The starting design was an antibody Fv modelled against a TonB-dependent receptor from Rhodanobacteraceae, possibly just one domain of that protein.

Target sequence: MTNISGKTTNGFTYEGEYELIHADRVRWSATYRRDGIFFGMRHGGINELLGVSPGEVQQVVMDDIEFTWTQAG

Starting design: VH: DVHLQESGPGLVKPSQSLSLTCYVTGYSITSNGEFTWIRQFPGNKLEWMGYINFNGFSDYNPSLKNRISITRDTSKNQFFLKLNSVTAEDTASYYCAADFSEGGKLREYWGQGTTLTVSS VL: QIVLTQSPAIMSASPGEKVTLTCSASSTISTNALYWYQQKPGSSPKLWIYSTSNLASGVPARFSGSGSGTSYSLTISSLEAEDGASYFCHQISSFSFTFGGGTKLEIK

This is the structural model for those sequences.
């Protein structure tokens, strides 16, 4: 279980976690806020991570978390 | 005008598989969101079963992981539950639900549920 | 798995009374991840309170939610006849989502 945080391009911050399941699958959970106000939680993941280094996994997860929230507003 | 409706066989024999469809109108299952199956047993206990999200990623209740599959058909805007090797303990009302954000607001919609009985 | 315990399973109260329903978790939950649902006979559950204390759309102001850690509650400040229903807590922390066993609130 790895904790992560970041910002979306549409002005939200997120805090979340991800878990690598067998070498090729990851699942994540994230909470989205703007100006300290809760807006939602989302869950997701990525199948088929073959060939992705450990350092690349975090960025791939962060990209998926951020993409998931592009419609939130 | 988002609407979810479950459909399934009503009755399934032990050891067979149950298959349910959730029909979604008024919202695309590829837009944004999480699409979930929940069941309610006799006696009203609720159990989260699993979800599939708008990207097609699915995850499941650990207690069901060996016999559950949640899939979708984006061209029909439908998602599906398959539960293998059923027993009488799988008799329940089955709900589908959708959770998404619209205009910065959390939206959650449930179907009306469908009863599924496992009996010989 | 985080076990959510709601006691008692059945509670009776009269219109105008203050009612508090409780939900205890087997381990700490983020307040963002604790939800309440209302269900009336013959209907699907409805999201009632999200993120511990936020009322879902259309929920009367007499409802409130509070809590942190392992202890959460839903309060009705002055019970109305239409509040008779089953109430379930639900948590979506991490990757294992669970419901409480529910409390059926009966109107005297």
């Amino acid at each position: 279980m790895t904790n992560i945080s970041g910002k979306t391009t549409n002005g939200f911050t997120y805090e979340g976690e991800y878990e690598l399941i067998h070498a090729d699958r990851v699942r994540w959970s994230a909470t989205y806020r703007r100006d300290g106000i809760f807006f939602g939680m989302r869950h997701g993941g990525i199948n088929e991570l073959l060939g992705v280094s450990p350092g690349e996994v975090q960025q791939v997860v962060m990209d998926d978390i951020e993409f998931t929230w592009t419609q939130a507003g | 005008d988002v609407h979810l409706q479950e459909s399934g066989p009503g009755l399934v024999k032990p050891s067979q598989s149950l298959s349910l469809t959730c029909y979604v109108t008024g919202y695309s299952i590829t837009s944004n969101g999480e699409f979930t199956w929940i069941r309610q047993f006799p006696g009203n206990k609720l159990e989260w079963m699993g979800y599939i999200n708008f990207n097609g990623f699915s995850d499941y209740n650990p207690s069901l992981k060996n016999r559950i599959s949640i899939t979708r058909d984006t061209s029909k805007n439908q998602f599906f539950l398959k539960l293998n090797s059923v027993t009488a303990e799988d008799t329940a009302s089955y709900y589908c639900a959708a959770d998404f954000s619209e205009g910065g607001k959390l939206r959650e919609y449930w179907g009306q549920g469908t009863t599924l009985t496992v009996s010989s | 798995q985080i076990v959510l315990t709601q006691s008692p399973a059945i509670m009776s109260a009269s219109p105008g009374e203050k009612v508090t329903l409780t939900c205890s978790a087997s381990s700490t939950i983020s307040t963002n991840a604790l939800y309440w649902y209302q269900q009336k006979p013959g209907s699907s559950p409805k999201l009632w309170i999200y993120s511990t204390s936020n009322l879902a759309s259309g929920v009367p102001a007499r409802f409130s939610g509070s809590g942190s850690g392992t202890s959460y509650s839903l309060t009705i400040s002055s019970l109305e006849a239409e509040d008779g229903a089953s109430y379930f807590c639900h948590q979506i922390s991490s990757f294992s989502f669970t419901f409480g066993g529910g409390t059926k609130l009966e109107i005297k």

All structures and outcomes described here were computed, and none was measured in an assay. Numbering is sequential along each chain and follows no antibody scheme. Antibody residues are labelled heavy or light, and the rest belong to the target.

The Fv sat across the target's strands and an adjoining helix. Heavy Glu34, heavy Tyr51, light Ile92 and light Phe97 gathered around the target's His43. Heavy CDR-H2 stretched from Arg25 and Arg27 to the helical Phe67 and Thr68, while the light chain covered Phe38 and Met41. Each design below was made from, and compared with, the best one so far, called the incumbent.

## Design 1: heavy 51

With asparagine in place of heavy Tyr51, in CDR-H2, the modelled interface deteriorated sharply. The tyrosine had rested against the target's His43 and hydrogen-bonded to the backbone of Gly44. Asparagine, probably too short to reach, kept no lasting contact. Heavy Glu34 also lost a hydrogen bond to His43, and heavy Asp59 its salt bridge to Arg25. The starting design remained the incumbent.

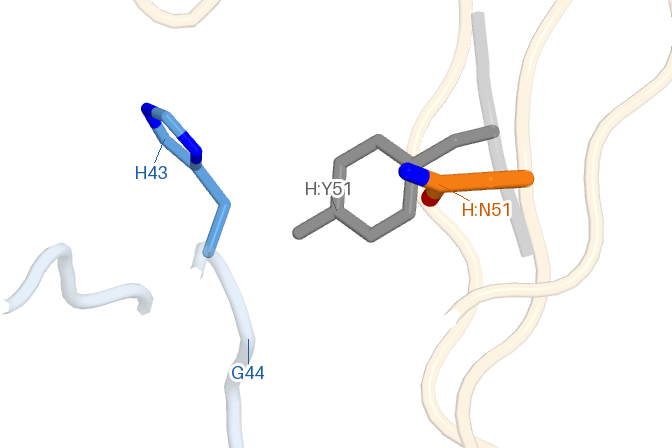
Asparagine (orange) in place of heavy Tyr51 (gray), with the target's His43 and Gly44 (blue). These views use one predicted model apiece and draw its polar contacts as dashes; some don't hold up in repeat predictions, and the text doesn't count them.

## Design 2: light 51 and 92

Histidine in place of light Ser51, with threonine in place of light Ile92, scored far below the incumbent. The CDR-L2 histidine met the target's Phe38, as serine had. The CDR-L3 threonine kept the backbone hydrogen bond to His43 but gave up isoleucine's nonpolar contact with Met41 and His43. Light Tyr50 also parted from Phe38. Either substitution could have been responsible, and neither was kept.

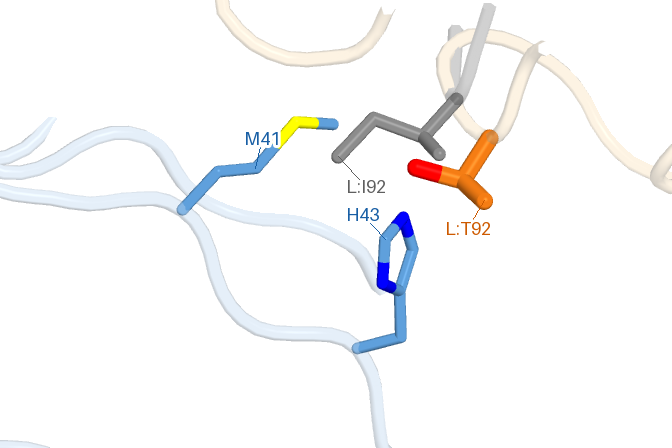
Threonine in place of light Ile92, with the target's Met41 and His43.

## Design 3: light 32 and 95

Aspartate in place of light Asn32 and threonine in place of light Phe95 were together predicted to be neutral. In CDR-L1, the new carboxylate turned a hydrogen bond with the target's Arg33 into a salt bridge and also bonded to Thr31. In CDR-L3, threonine hydrogen-bonded to Arg27 but lost the ring's reach to Met1, Trp28 and Ser29. A gain may have offset a loss, and the incumbent stayed.

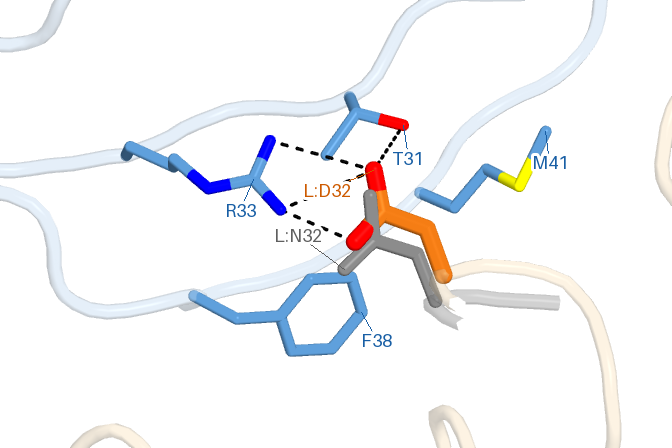
Aspartate in place of light Asn32, with the target's Thr31, Arg33, Phe38 and Met41.

## Design 4: light 97

Tyrosine in place of light Phe97, in CDR-L3, left predicted affinity about the same. Both rings lay against the target's His43, and the added hydroxyl found no partner on the target, which may explain the indifference. Nearby, light Ser94 and light Phe95 gained contacts with Glu17, while the latter lost Ser29. The substitution was not retained.

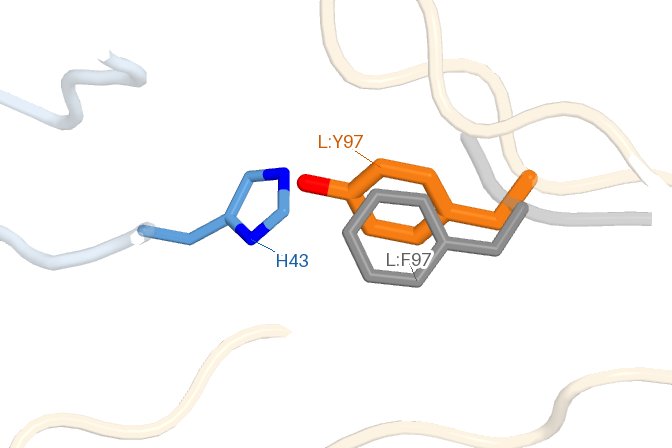
Tyrosine in place of light Phe97, with the target's His43.

## Design 5: heavy 32 and light 92

Isoleucine in place of heavy Asn32, combined with threonine in place of light Ile92, was predicted to be harmful. The CDR-H1 asparagine had bonded to the backbone of the target's Thr68 and touched Gln71. Isoleucine lay against Thr68 and Ala72, but its side chain could form no hydrogen bond. Light Thr92 again lost contact with Met41. Both losses plausibly mattered, and the pair was dropped.

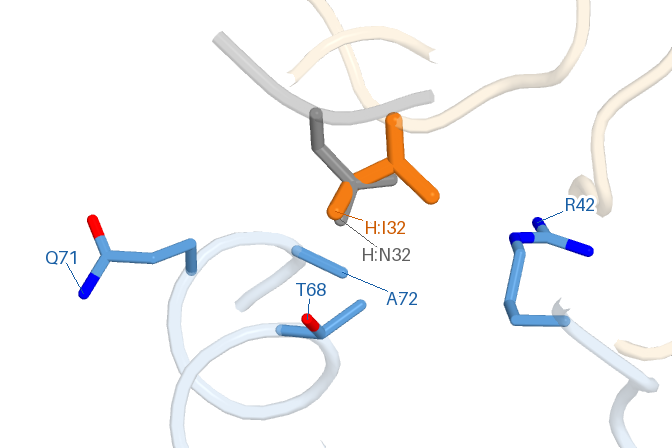
Isoleucine in place of heavy Asn32, with the target's Arg42, Thr68, Gln71 and Ala72.

## Design 6: heavy 32

The modelled interface improved with aspartate in place of heavy Asn32. The side chain gave up its contacts with the target's Thr68 and Gln71 for a salt bridge to Arg42 and contact with Ala72. Aspartate is nearly the same size as asparagine, so the benefit most likely came from placing a negative charge beside the arginine. This design became the incumbent.

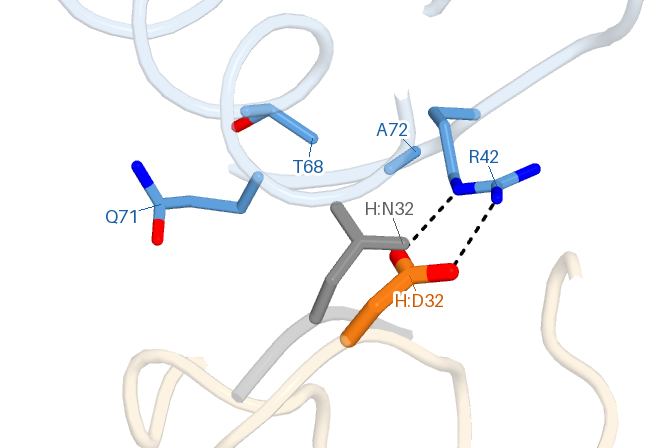
Aspartate in place of heavy Asn32, with the target's Arg42, Thr68, Gln71 and Ala72.

## Design 7: heavy 34 and light 95

Tryptophan in place of heavy Glu34 and tyrosine in place of light Phe95 gave a much lower predicted affinity. The CDR-H1 glutamate had formed hydrogen bonds with the target's His43, including its backbone, whereas tryptophan merely leaned on it. Light Tyr95 retained only Arg27. Heavy Tyr51, heavy Phe54 and heavy Phe57 all shed contacts, suggesting that the extra bulk disturbed the wider fit. Neither substitution was kept.

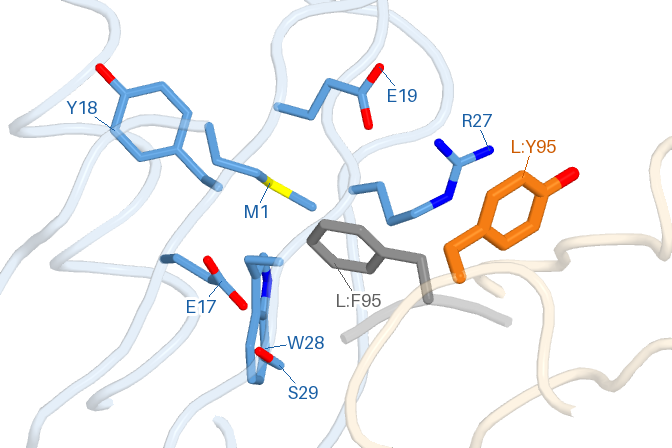
Tyrosine in place of light Phe95, with target residues including Met1, Arg27, Trp28 and Ser29.

## Design 8: light 32 and 92

Aspartate in place of light Asn32, this time with tyrosine in place of light Ile92, scored above the incumbent. The asparagine had been touching only the target's Phe38, and aspartate added Thr31 and the Arg33 salt bridge. Tyrosine lay against His43, although the Met41 contact and the backbone hydrogen bond disappeared. Heavy Glu34 settled against Arg42 and His43, and heavy Asn53 bonded to the His43 backbone. Charge pairing and a snugger fit around the histidine may both have helped, and both substitutions were carried forward.

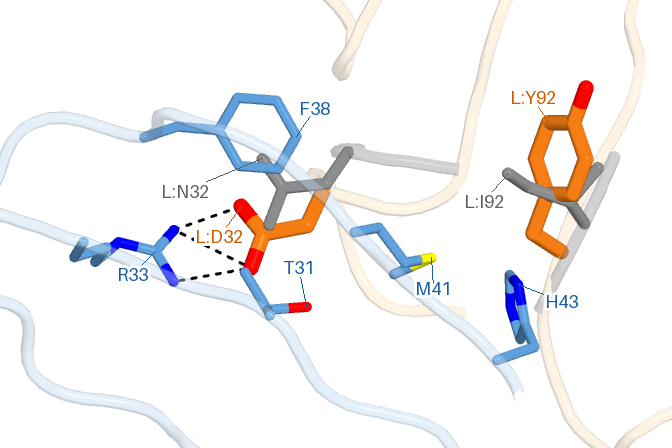
Aspartate in place of light Asn32 and tyrosine in place of light Ile92, with target residues including Arg33, Phe38 and His43.

## Design 9: heavy 31

Arginine in place of heavy Ser31, in CDR-H1, was predicted to be harmless but no help. Like serine, it only grazed the target's Gln71. The position seemed too peripheral for the added length and charge to matter, so the serine stayed.

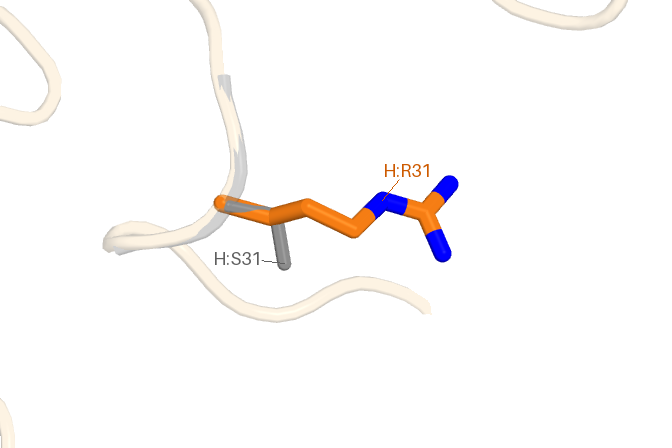
Arginine in place of heavy Ser31, with no target residue close enough to be drawn.

## Design 10: light 92 and 94

With threonine in place of light Tyr92 and histidine in place of light Ser94, predicted affinity was lower. Threonine touched the target's His43 and restored the backbone hydrogen bond, while histidine, like serine, only brushed Glu17. These local contacts did not explain the decline. It may have reflected changes across the interface, where heavy Glu34, heavy Phe54 and heavy Phe57 lost contact with Arg42, Phe67 and Arg27, respectively. The incumbent stood.

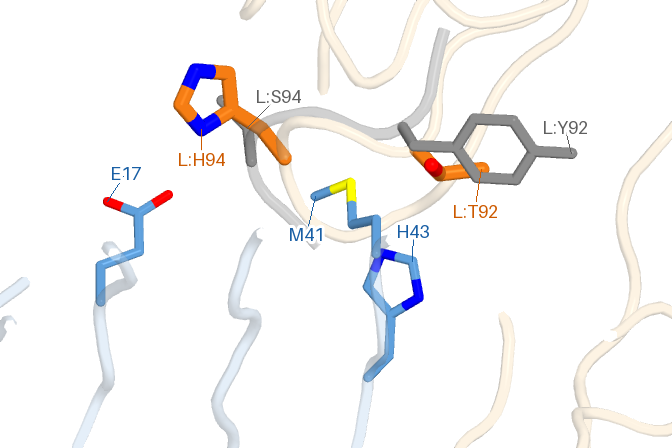
Threonine in place of light Tyr92 and histidine in place of light Ser94, with the target's Glu17, Met41 and His43.

## Design 11: heavy 57 and light 35

Serine in place of both heavy Phe57 and light Tyr35 was predicted to be strongly deleterious. The CDR-H2 phenylalanine had covered the target's Arg25, Arg27 and the stretch from Gly44 to Asn47. Serine offered just a hydrogen bond to the Gly45 backbone. Light Tyr35, in CDR-L1, had scarcely reached Phe38, so losing the heavy-chain ring was the likelier cause. Both aromatic residues stayed in the incumbent.

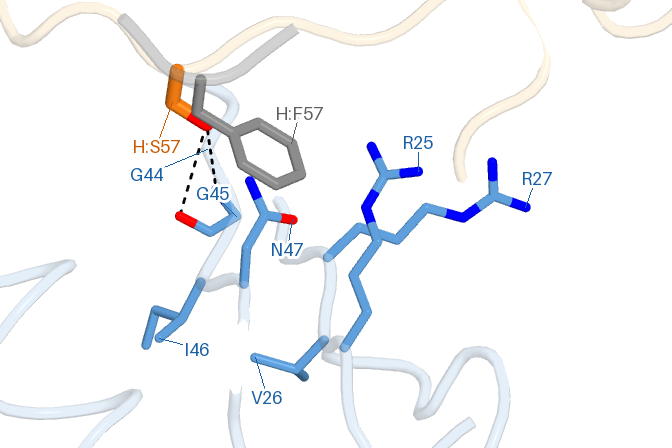
Serine in place of heavy Phe57, with target residues including Arg25, Arg27 and Gly44 to Asn47.

## Design 12: heavy 34 and 100

Leucine in place of heavy Glu34, with tyrosine in place of heavy Phe100, made the modelled interface deteriorate severely. Leucine still touched the target's His43 but lost the hydrogen bonds to it and the contact with Arg42. The CDR-H3 substitution removed only a glancing contact with Arg42. As with tryptophan, the missing carboxylate was the natural suspect, although neither replacement was tested alone. The pair was discarded.

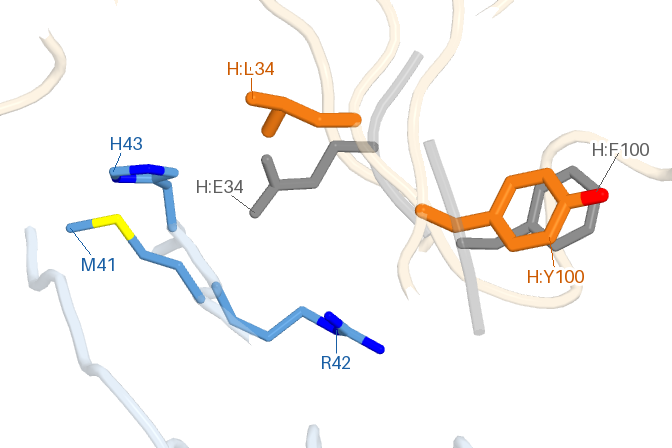
Leucine in place of heavy Glu34 and tyrosine in place of heavy Phe100, with the target's Met41, Arg42 and His43.

## Design 13: heavy 51 and 101

The design with proline in place of heavy Tyr51 and methionine in place of heavy Ser101 scored far below the incumbent. Proline touched the target's His43 but could not bond to Gly44. In CDR-H3, methionine reached Trp69 at the expense of serine's hydrogen bond to Arg42. Heavy Asp99 took over the Arg42 salt bridge from heavy Asp32, while heavy Ser58 and heavy Asp59 lost their bonds to Arg25. The added nonpolar contact apparently could not compensate, and nothing was carried forward.

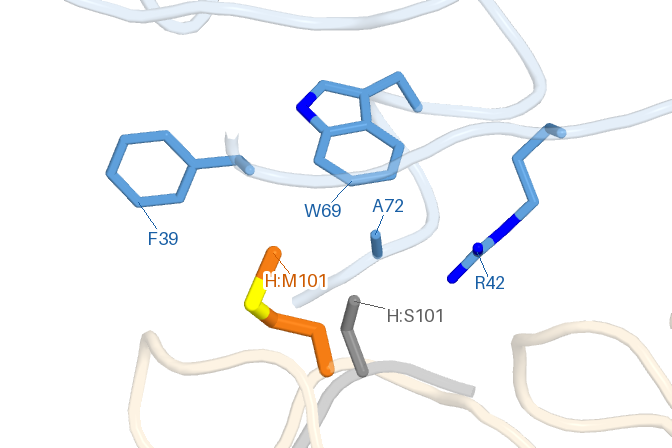
Methionine in place of heavy Ser101, with the target's Phe39, Arg42, Trp69 and Ala72.

## Design 14: heavy 51

Histidine in place of heavy Tyr51 was predicted to be very harmful. Its smaller ring preserved contact with the target's His43, but the Gly44 hydrogen bond vanished, as did the salt bridge from heavy Asp59 to Arg25. Asparagine and proline had shown the same losses. Tyrosine, which was retained, therefore seemed to matter for reaching the target's backbone, perhaps steadying the rest of CDR-H2 as it did so.

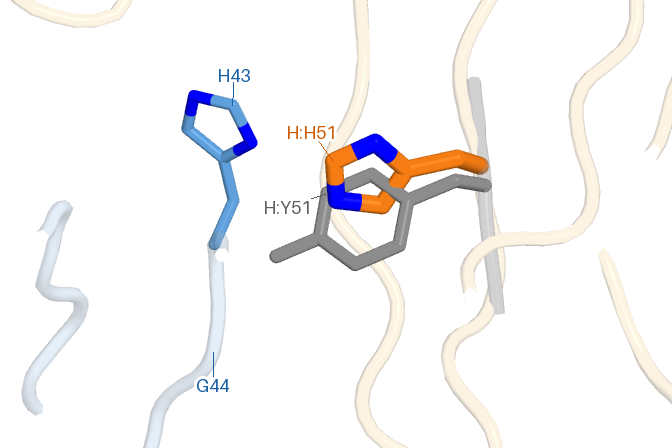
Histidine in place of heavy Tyr51, with the target's His43 and Gly44.

## Design 15: heavy 31 and 32

Valine in place of heavy Ser31 and isoleucine in place of heavy Asp32 lowered predicted affinity. Valine lost only a faint contact with the target's Gln71. Isoleucine again lay against Thr68 and Ala72, forfeiting the Arg42 salt bridge. Since heavy position 31 had tolerated arginine, the lost charge was the more probable cause. The incumbent was unchanged.

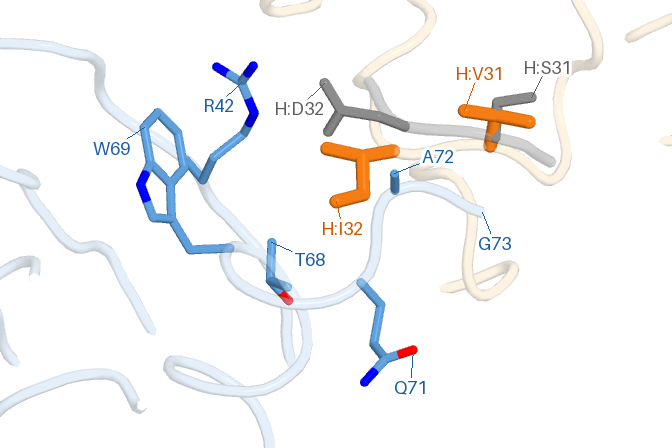
Isoleucine in place of heavy Asp32 and valine in place of heavy Ser31, with target residues including Arg42, Thr68, Gln71 and Ala72.

## Design 16: heavy 54 and 57

Tyrosine in place of heavy Phe54, together with serine in place of heavy Phe57, scored much lower than the incumbent. The tyrosine gained a hydrogen bond to the target's Thr68 but left Phe67 and Gln71. Serine again traded a broad aromatic contact for a bond to the Gly45 backbone, and heavy Glu34 and heavy Ser101 both lost contacts with Arg42. A second large drop with heavy Ser57 strengthened the case for the ring there, leaving heavy Tyr54's own effect uncertain. Neither was adopted.

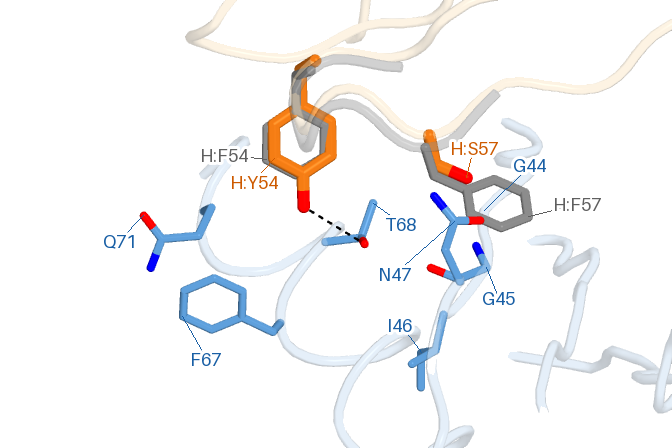
Serine in place of heavy Phe57 and tyrosine in place of heavy Phe54, with target residues including Gly45, Phe67, Thr68 and Gln71.

## Design 17: heavy 32 and 55

Glutamate in place of heavy Asp32 and tyrosine in place of heavy Asn55 were jointly predicted to be beneficial. The longer glutamate kept the salt bridge to the target's Arg42 and also lay against that residue. In CDR-H2, asparagine had only skimmed the helix, whereas tyrosine rested on Asp64 and hydrogen-bonded to both it and the Gly45 backbone. Heavy Asn53 lost its bond to His43. Greater reach may have helped at either position, and both substitutions were kept.

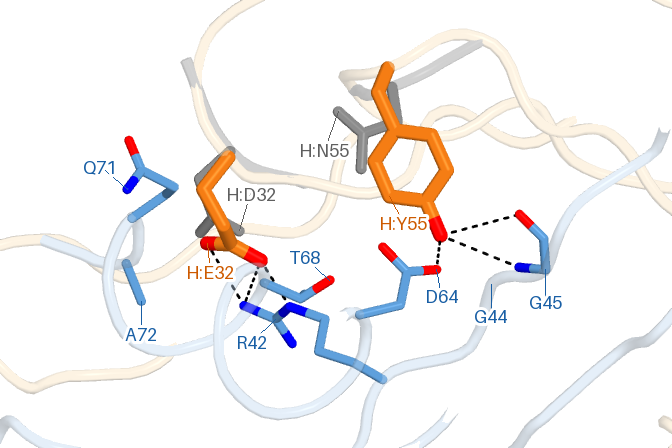
Glutamate in place of heavy Asp32 and tyrosine in place of heavy Asn55, with target residues including Arg42, Gly45 and Asp64.

## What the target wanted

Design 17 was the best overall, carrying heavy Glu32, heavy Tyr55, light Asp32 and light Tyr92. It scored far above the starting design, and its interface was predicted with confidence.

Final design: VH: DVHLQESGPGLVKPSQSLSLTCYVTGYSITSEGEFTWIRQFPGNKLEWMGYINFYGFSDYNPSLKNRISITRDTSKNQFFLKLNSVTAEDTASYYCAADFSEGGKLREYWGQGTTLTVSS VL: QIVLTQSPAIMSASPGEKVTLTCSASSTISTDALYWYQQKPGSSPKLWIYSTSNLASGVPARFSGSGSGTSYSLTISSLEAEDGASYFCHQYSSFSFTFGGGTKLEIK

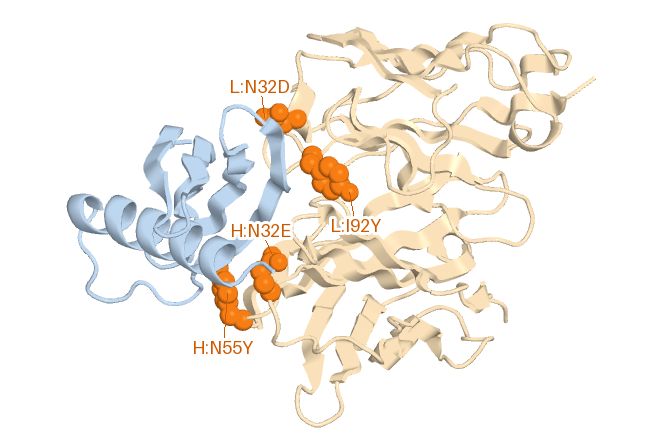
The final complex, with the target in pale blue, the binder in pale orange and side chains that differ from the start as orange spheres.

The predictions favored acidic side chains facing the target's arginines. The clearest case was heavy position 32 opposite Arg42, where aspartate helped by itself. Light Asp32 paired with Arg33, and heavy Asp59, never varied, paired with Arg25 and Arg27.

Around the target's His43 and Gly44, the predictions favored heavy Glu34 and especially heavy Tyr51, both able to hydrogen-bond to the target's backbone. Aromatic rings suited the broader surfaces, with heavy Phe57 over the strands and heavy Phe54 and heavy Tyr55 against the helix. Light Tyr92 arrived in an improving pair, but its own role was unclear and it was not among the final design's main contacts. Heavy position 31 tolerated arginine, and light position 97 accepted either phenylalanine or tyrosine.

The predictions argued most directly against shortening heavy Tyr51. On the evidence of paired substitutions, they also disfavored hydrophobic residues at heavy positions 32 and 34, serine at heavy position 57 and threonine at light position 92.